A leucine on one of the target's strands sits at the heart of this binding site, with a helix bearing a methionine to one side and acidic residues to the other. The target is a thioredoxin domain-containing protein from Hymenobacter, possibly just one domain of it, and the binder is a nanobody. All structures and binding effects here are model predictions, so experiments might tell a different story.

Target sequence: MKIIDTNDEGLRTLIHDYPRVLAKFTSSNCPICELLAPPFERFALDTTYQTTAFLRLDASENPVARKMMDTKVAPFFVSYCRGQLVECDTLRTEEEVLQMLRQLQGCTDTAAVPV

Starting nanobody: QVQLQESGGGLVQAGGSLRLSCAASGSPVSERAITWYRQAPGKQREWVATMFPGGYTEYASSVEGRFTLSRDNAKNTVYLQMNSLKPEDTAVYYCNLKRRFRQYWGQGTQVTVSS

Computed backbone of the complex, before any changes:
Amino acid sequence: MKIIDTNDEGLRTLIHDYPRVLAKFTSSNCPICELLAPPFERFALDTTYQTTAFLRLDASENPVARKMMDTKVAPFFVSYCRGQLVECDTLRTEEEVLQMLRQLQGCTDTAAVPV
Amino acid sequence: QVQLQESGGGLVQAGGSLRLSCAASGSPVSERAITWYRQAPGKQREWVATMFPGGYTEYASSVEGRFTLSRDNAKNTVYLQMNSLKPEDTAVYYCNLKRRFRQYWGQGTQVTVSS
């Protein structure tokens, strides 16, 4: 699936439009954002993740995305299952992104019941 | 290591208010997403609200405008202020901390709203 460049408003809508969403928040002057751009695109086109929407937001232009990150640095990743947060963190390597994707793929259509 | 303890539940008449607390140890509440879920008897666990590390908050549509998250970092505690309570808000409320591919749950606090 093609990466969707979006903003704060689009993020709110898109997390409800797809079963699974992985969003990458970038900033200016971010070498790790550039390092992870090729693997992020490669994962988006991988048929393993064809039901996952891959989003990209520039945190410098999106106050809500910035508020989600606080003092954490870009690239900041946020995953959603059926509009609900699964995980969020700054990731630095392709393997860390893949781990977040694997976690997200465990999302089912029904809410988890812990007990 | 990470432990969560909910408190503040109880019996309240419809239209009333309660404040739930989620006291955490072993991880700062400001560094991770903190989520409230609820589960009524015979129903699946339902997402209620999430606070992101930066303090951004998200709410389920059923509680938006009535429930408010807040945080006291010095006490390492997240609060859920519940106003205009309805009988359908009756449930056990659980707080949840998401820490890089792991989830931690409290034991829950009972909220009962009488008509």

Numbering runs sequentially along each chain, with no antibody scheme. At the start, the nanobody's CDR2 lies against target Met68, Leu85 and Cys88, while CDR3 reaches toward target Asp89 and Glu96. Each variant swaps nanobody residues in the incumbent, the best design so far.

What is the verdict on Ala33 to Lys, Arg100 to Lys and Phe101 to Leu together?

Result: Strongly unfavourable; predicted binding falls sharply. Ala33 grazes target Leu85 and Cys88, Arg100 forms salt bridges with target Asp89 and Glu96, and Phe101 rests on target Gln99, Met100 and Gln103. The variant has no reliable pose. A long, charged lysine may fit poorly in alanine's place, but no swap can be singled out.

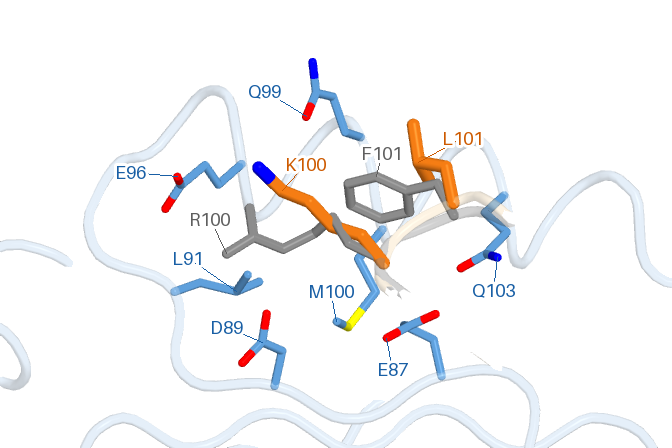
Arg100 to Lys and Phe101 to Leu, overlaid on the earlier pose near target Asp89, Glu96 and Met100, with old side chains gray, new ones orange and target residues blue. Dashes in these pictures mark polar contacts in a single prediction; the description keeps to bonds found in a majority of the models.

What happens to binding when Glu58 changes to Lys?

Result: Predicted binding decreases steeply. Glu58, in CDR2, makes a salt bridge with target Arg12 and both hydrogen-bonds to and leans on target Tyr80. With lysine, no dependable complex emerges, plausibly because an attraction to the arginine becomes a repulsion.

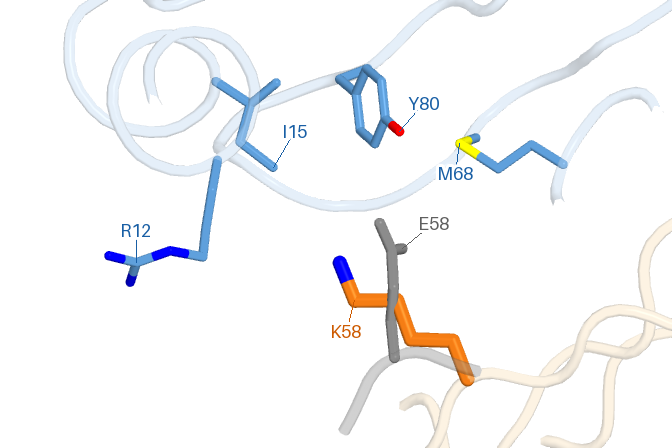
Glu58 to Lys, with target Arg12 and Tyr80.

How does a variant with Ala33 to Gly, Thr50 to Val and Lys98 to Pro compare with the incumbent?

Result: It is predicted to bind far more weakly. Ala33 and Thr50 only brush target Leu85, while Lys98 lies along target Leu85 and Val86. The new placement is uncertain. Proline removes that long side chain and constrains the base of CDR3, though the other swaps may share the blame.

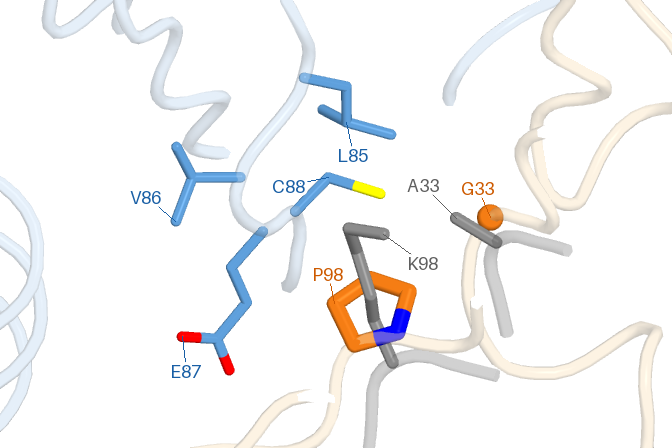
Lys98 to Pro and Ala33 to Gly, with target Leu85 through Cys88.

How would you judge Glu31 to Pro, Gly54 to Asn and Lys98 to Arg?

Result: Very unfavourable; modelled binding goes well down. Glu31 just reaches target Lys72, and Gly54 skims target Lys67, Met68 and Asp70. No clear pose survives. Arginine is a conservative replacement for lysine, whereas the other swaps could reshape their loops, but the effects cannot be separated.

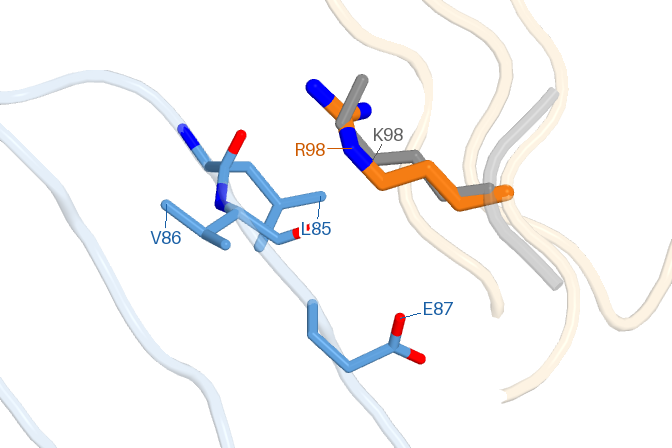
Lys98 to Arg, overlaid on the earlier pose beside target Leu85, Val86 and Glu87.

What does Arg99 to Glu do to binding?

Result: Predicted binding increases, and this becomes the incumbent. Old and new side chains alike make only glancing contact with target Glu87, so the contacts do not explain the gain. An indirect effect on CDR3 is possible.

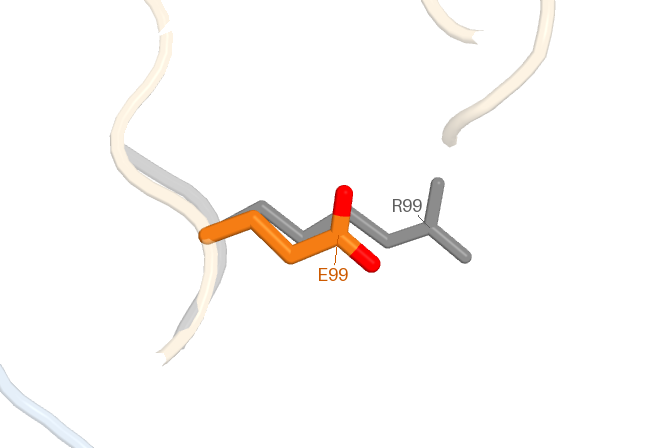
Arg99 to Glu, with no target residue near enough to draw.

How does the nanobody fare with Glu31 to Val, Arg100 to Phe and Phe101 to Tyr?

Result: It is expected to bind much more weakly than the incumbent. Beforehand, Glu31 grazes target Lys72, Arg100 pairs with target Asp89 and Glu96, and Phe101 touches target Gln99. Afterwards, the pose is unresolved. A greasy ring may suit those acids poorly, although it is only one of three changes.

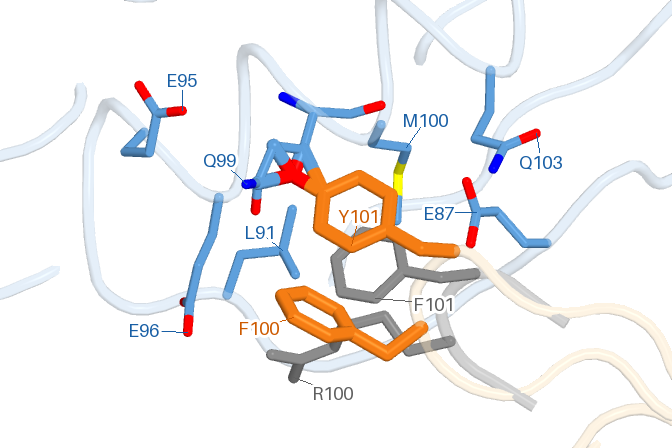
Phe101 to Tyr and Arg100 to Phe, with target Glu87, Glu96 and Gln99.

What verdict does Gly54 to His earn?

Result: Strongly unfavourable; computed binding drops a long way. In the incumbent, Gly54 is close enough to target Met68 for their backbones to hydrogen-bond. Histidine gives no trustworthy pose, suggesting that this CDR2 turn has little room for a ring.

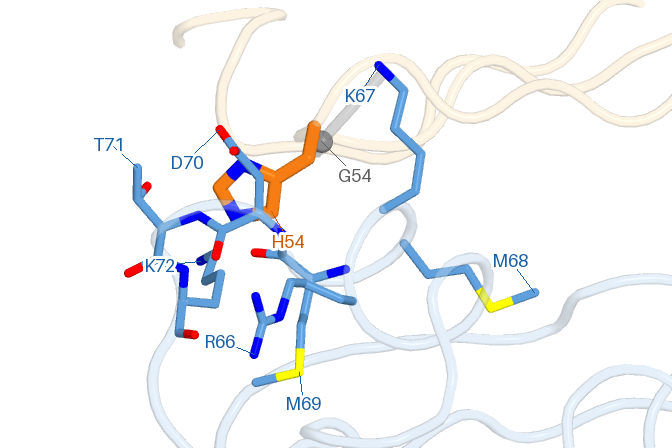
Gly54 to His, overlaid on the earlier pose near target Lys67, Met68 and Asp70.

What happens with Gly54 to Leu?

Result: Predicted binding decreases sharply. The incumbent's backbone bond to target Met68 again gives way to an uncertain complex. Since polar and hydrophobic replacements both fail, the turn probably needs glycine's small size or its backbone freedom.

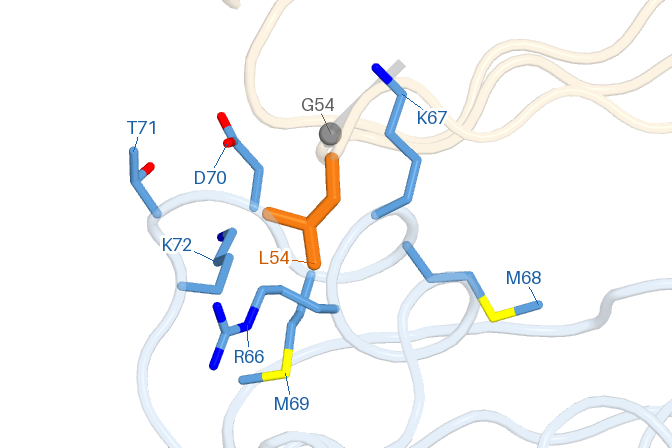
Gly54 to Leu, overlaid on the earlier pose near target Lys67, Met68 and Asp70.

How do Pro28 to Lys, Thr50 to Ser and Lys98 to Arg compare with the incumbent?

Result: The variant is predicted to bind more tightly, and all three swaps carry forward. Ser50 settles against target Leu85, which threonine only brushed. Arg98 gives up lysine's contact with that leucine but hydrogen-bonds to the backbone of target Val86, while position 28 stays clear of the target. Nanobody Tyr37 and Phe101 also pick up target Val113 and Glu96, respectively. Credit cannot be divided, but Arg98 is evidently tolerable with these companions.

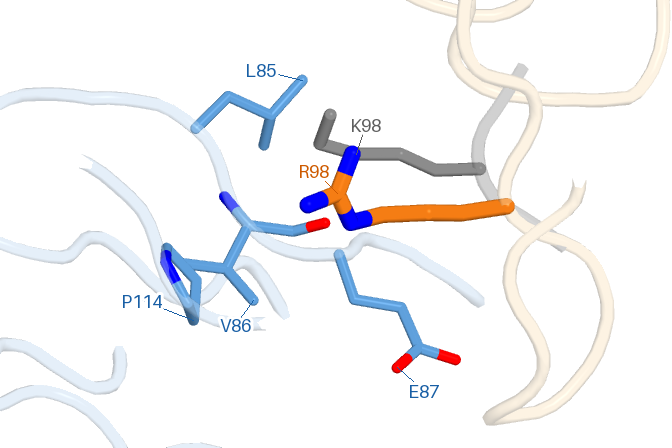
Lys98 to Arg, with target Leu85, Val86 and Glu87.

What is the verdict on Arg32 to Thr, Phe52 to Tyr and Gly54 to Asp?

Result: Very unfavourable; predicted binding plunges. Arg32 sits near the like charge of target Lys72, Phe52 nestles among target Met68, Val78, Leu85 and Cys88, and Gly54 skirts the Met68 helix. The variant finds no convincing pose. Losing glycine could be enough, and a hydroxyl in that oily patch may add to the cost.

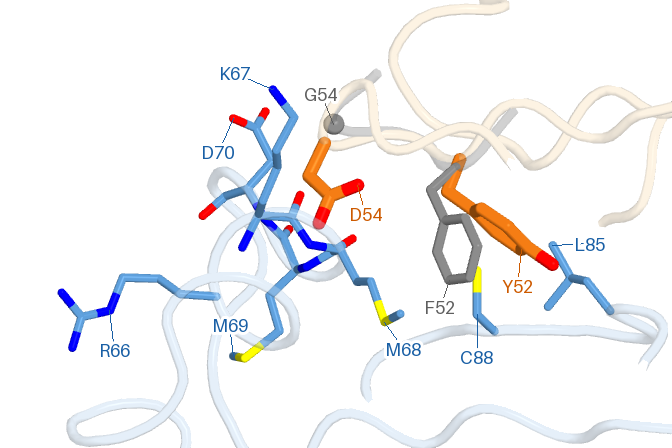
Phe52 to Tyr and Gly54 to Asp, overlaid on the earlier pose near target Met68, Asp70, Leu85 and Cys88.

What happens to binding if the nanobody's Gln103 changes to Ile?

Result: Predicted binding stays about level, so the incumbent remains. Glutamine touches target Val115, and isoleucine has no lasting contact. Elsewhere, nanobody Arg32 gains a salt bridge to target Asp89 and nanobody Ala33 meets target Leu85, with no net benefit.

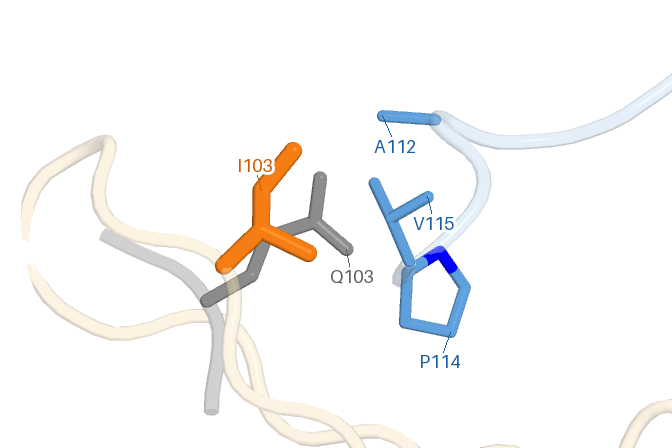
Nanobody Gln103 to Ile, with target Ala112, Pro114 and Val115.

How does Arg100 to Asn compare with the incumbent?

Result: It is predicted to bind more tightly and takes over. Arginine's salt bridges to target Asp89 and Glu96 disappear, and asparagine makes no consistent contact. However, nanobody Arg32 now pairs with Asp89 and nanobody Gly54 regains its backbone bond to target Met68, although the contacts gained by Tyr37 and Phe101 slip away. Perhaps the two arginines were competing for one acid. A salt bridge in a model is not necessarily worth keeping.

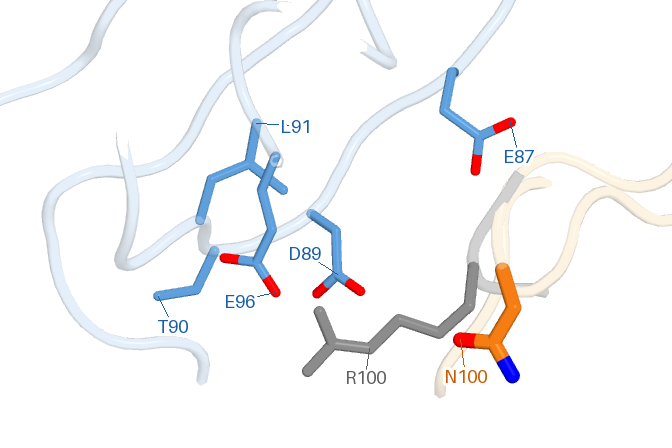
Arg100 to Asn, with target Glu87, Asp89 and Glu96.

How would you judge Pro53 to Ile, Gly54 to Met, Tyr56 to Trp and Arg98 to Gln?

Result: Strongly unfavourable; modelled binding goes far down. The old residues engage target Cys88, Met68, Val64 and Val86, among others. The variant docks differently, with Ile53 on target Asp17 and Tyr18, Met54 grazing Tyr18, Trp56 around target Pro19 and Gln98 on target His16. Three bulkier CDR2 residues may no longer fit the original site.

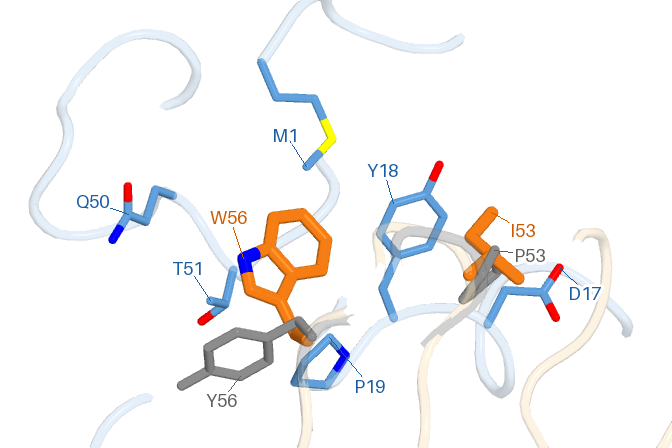
Tyr56 to Trp and Pro53 to Ile, with target Asp17, Tyr18 and Pro19.

What does nanobody Gln103 to Ile do now that Asn100 is in place?

Result: Predicted binding stays put, and the swap is not kept. Glutamine here has no regular partner, and isoleucine merely grazes target Pro114. Some contacts shift elsewhere, but this position appears peripheral.

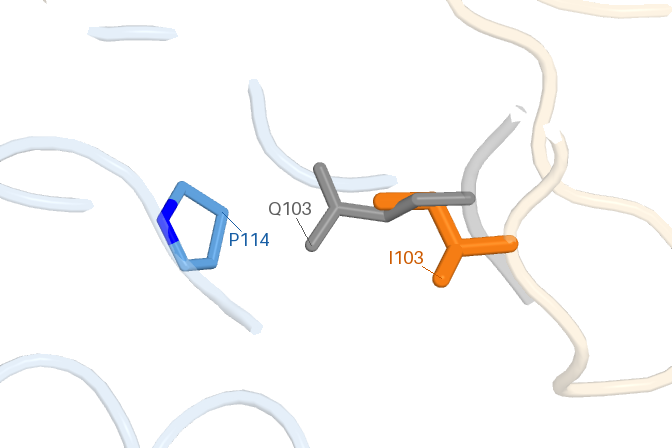
Nanobody Gln103 to Ile, with target Pro114.

How does Arg32 to Thr alone compare with the incumbent?

Result: It is expected to bind about as well, so Arg32 stays. Threonine loses both the salt bridge to target Asp89 and the unfriendly proximity to target Lys72, while nanobody Pro53 gains contact with Lys72 and target Phe76. These effects may roughly cancel.

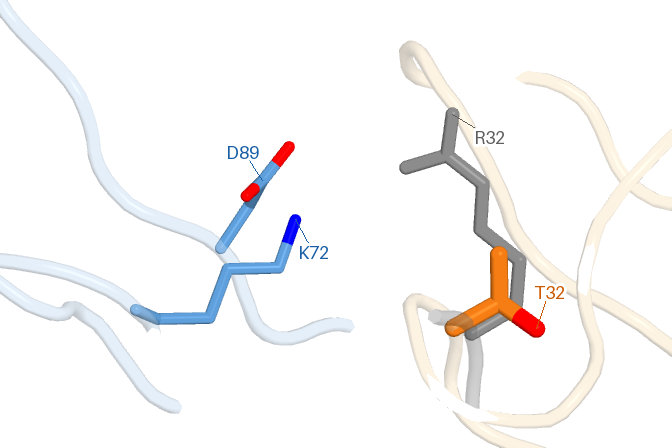
Arg32 to Thr, with target Lys72 and Asp89.

What verdict does Glu58 to Gly earn?

Result: Very unfavourable; predicted binding falls heavily. Glycine cannot keep the links to target Arg12 and Tyr80, and the pose becomes unreliable. No positive charge is added this time, which suggests that glutamate's own interactions matter.

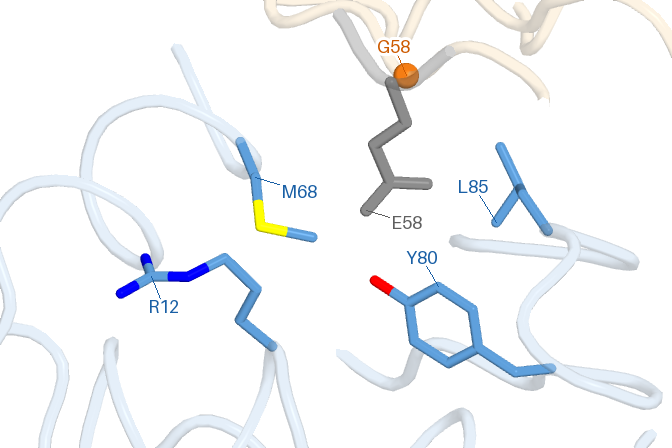
Glu58 to Gly, with target Arg12 and Tyr80.

What happens to binding with Tyr56 to Arg?

Result: Computed binding decreases sharply. Tyrosine lies across target Val64, Lys67 and Met68 and hydrogen-bonds to target Arg12. Arginine yields no settled complex, probably because it trades a flat ring for a positive charge among basic neighbours.

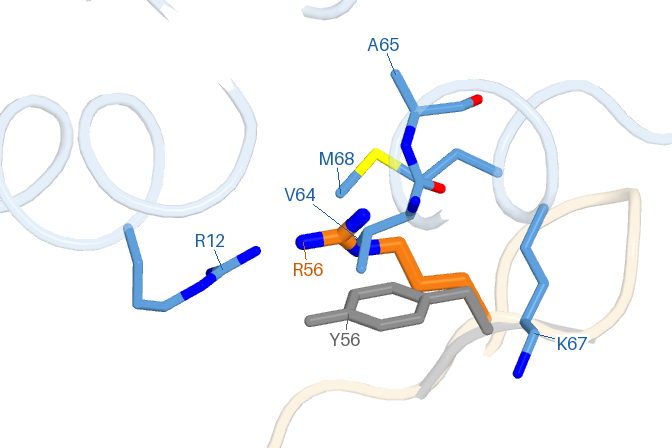
Tyr56 to Arg, overlaid on the earlier pose near target Arg12, Val64, Lys67 and Met68.

How does the nanobody fare with Lys28 to Pro, Ile34 to Val, Ser50 to Pro and Arg98 to His?

Result: It is predicted to bind more tightly and becomes the incumbent, with all four swaps. Positions 28 and 34 remain out of contact, and Pro50 keeps serine's place on target Leu85. His98 drops the bond to target Val86, stays against target Glu87 and hydrogen-bonds to target Gln103. Nanobody Glu31 gains a salt bridge to target Lys72, and nanobody Trp47 bonds to the Leu85 backbone. A few other contacts fade, suggesting a small reseating of the interface.

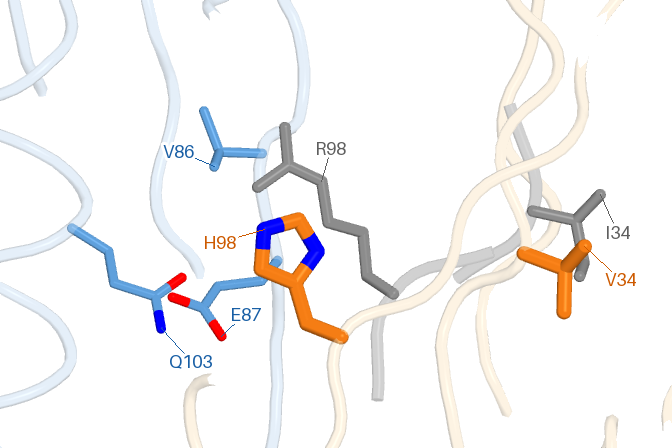
Arg98 to His and Ile34 to Val, with target Val86, Glu87 and Gln103.

What is the verdict on Pro50 to Thr?

Result: Strongly unfavourable; predicted binding goes well down. Both residues touch target Leu85, but threonine costs the new Glu31 and Trp47 interactions, along with Pro53's contact with target Phe76. Gains at target Val86 and Pro114 do not compensate. Threonine served in earlier incumbents, so proline's value may lie in shaping this particular arrangement.

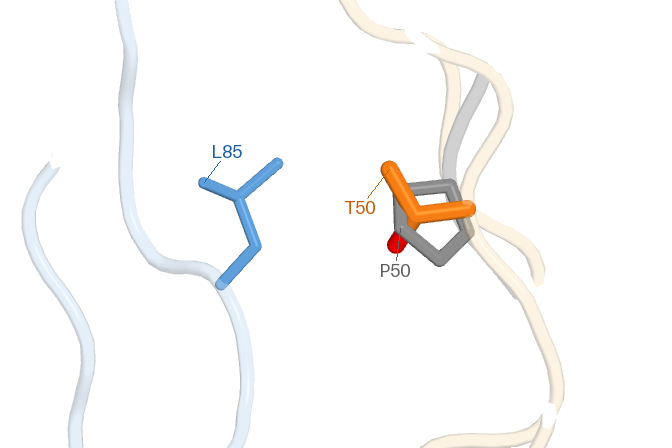
Pro50 to Thr, with target Leu85.

The best design overall carries Ile34 to Val, Thr50 to Pro, Lys98 to His, Arg99 to Glu and Arg100 to Asn, with position 28 back at its original proline. It is predicted to bind far better than the start, with a confidently modelled interface.

Final nanobody: QVQLQESGGGLVQAGGSLRLSCAASGSPVSERAVTWYRQAPGKQREWVAPMFPGGYTEYASSVEGRFTLSRDNAKNTVYLQMNSLKPEDTAVYYCNLHENFRQYWGQGTQVTVSS

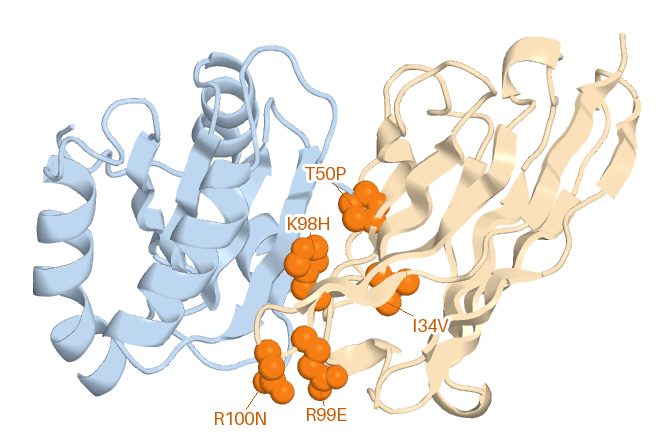
The final complex, with the target pale blue, the nanobody pale orange and side chains that differ from the start as orange spheres.

The predictions favour a binder anchored by CDR2. They call for glutamate at 58 facing target Arg12 and Tyr80, tyrosine at 56 across target Val64, Lys67 and Met68, and glycine at 54 against the Met68 backbone. In the final setting they prefer proline at 50 on target Leu85. Nanobody Trp47, Phe52 and Pro53 complete the hydrophobic cover over target Leu85 and Cys88, though none is tested alone.

In CDR3, the predictions favour glutamate at 99 and asparagine at 100 over arginines. The best design also sets His98 against target Glu87 and Phe101 against target Leu91 and Met100, while nanobody positions 32 and 103 look more forgiving. The changes to avoid are a side chain at 54, a positive charge at 56 or 58, and loss of the acid that meets target Arg12.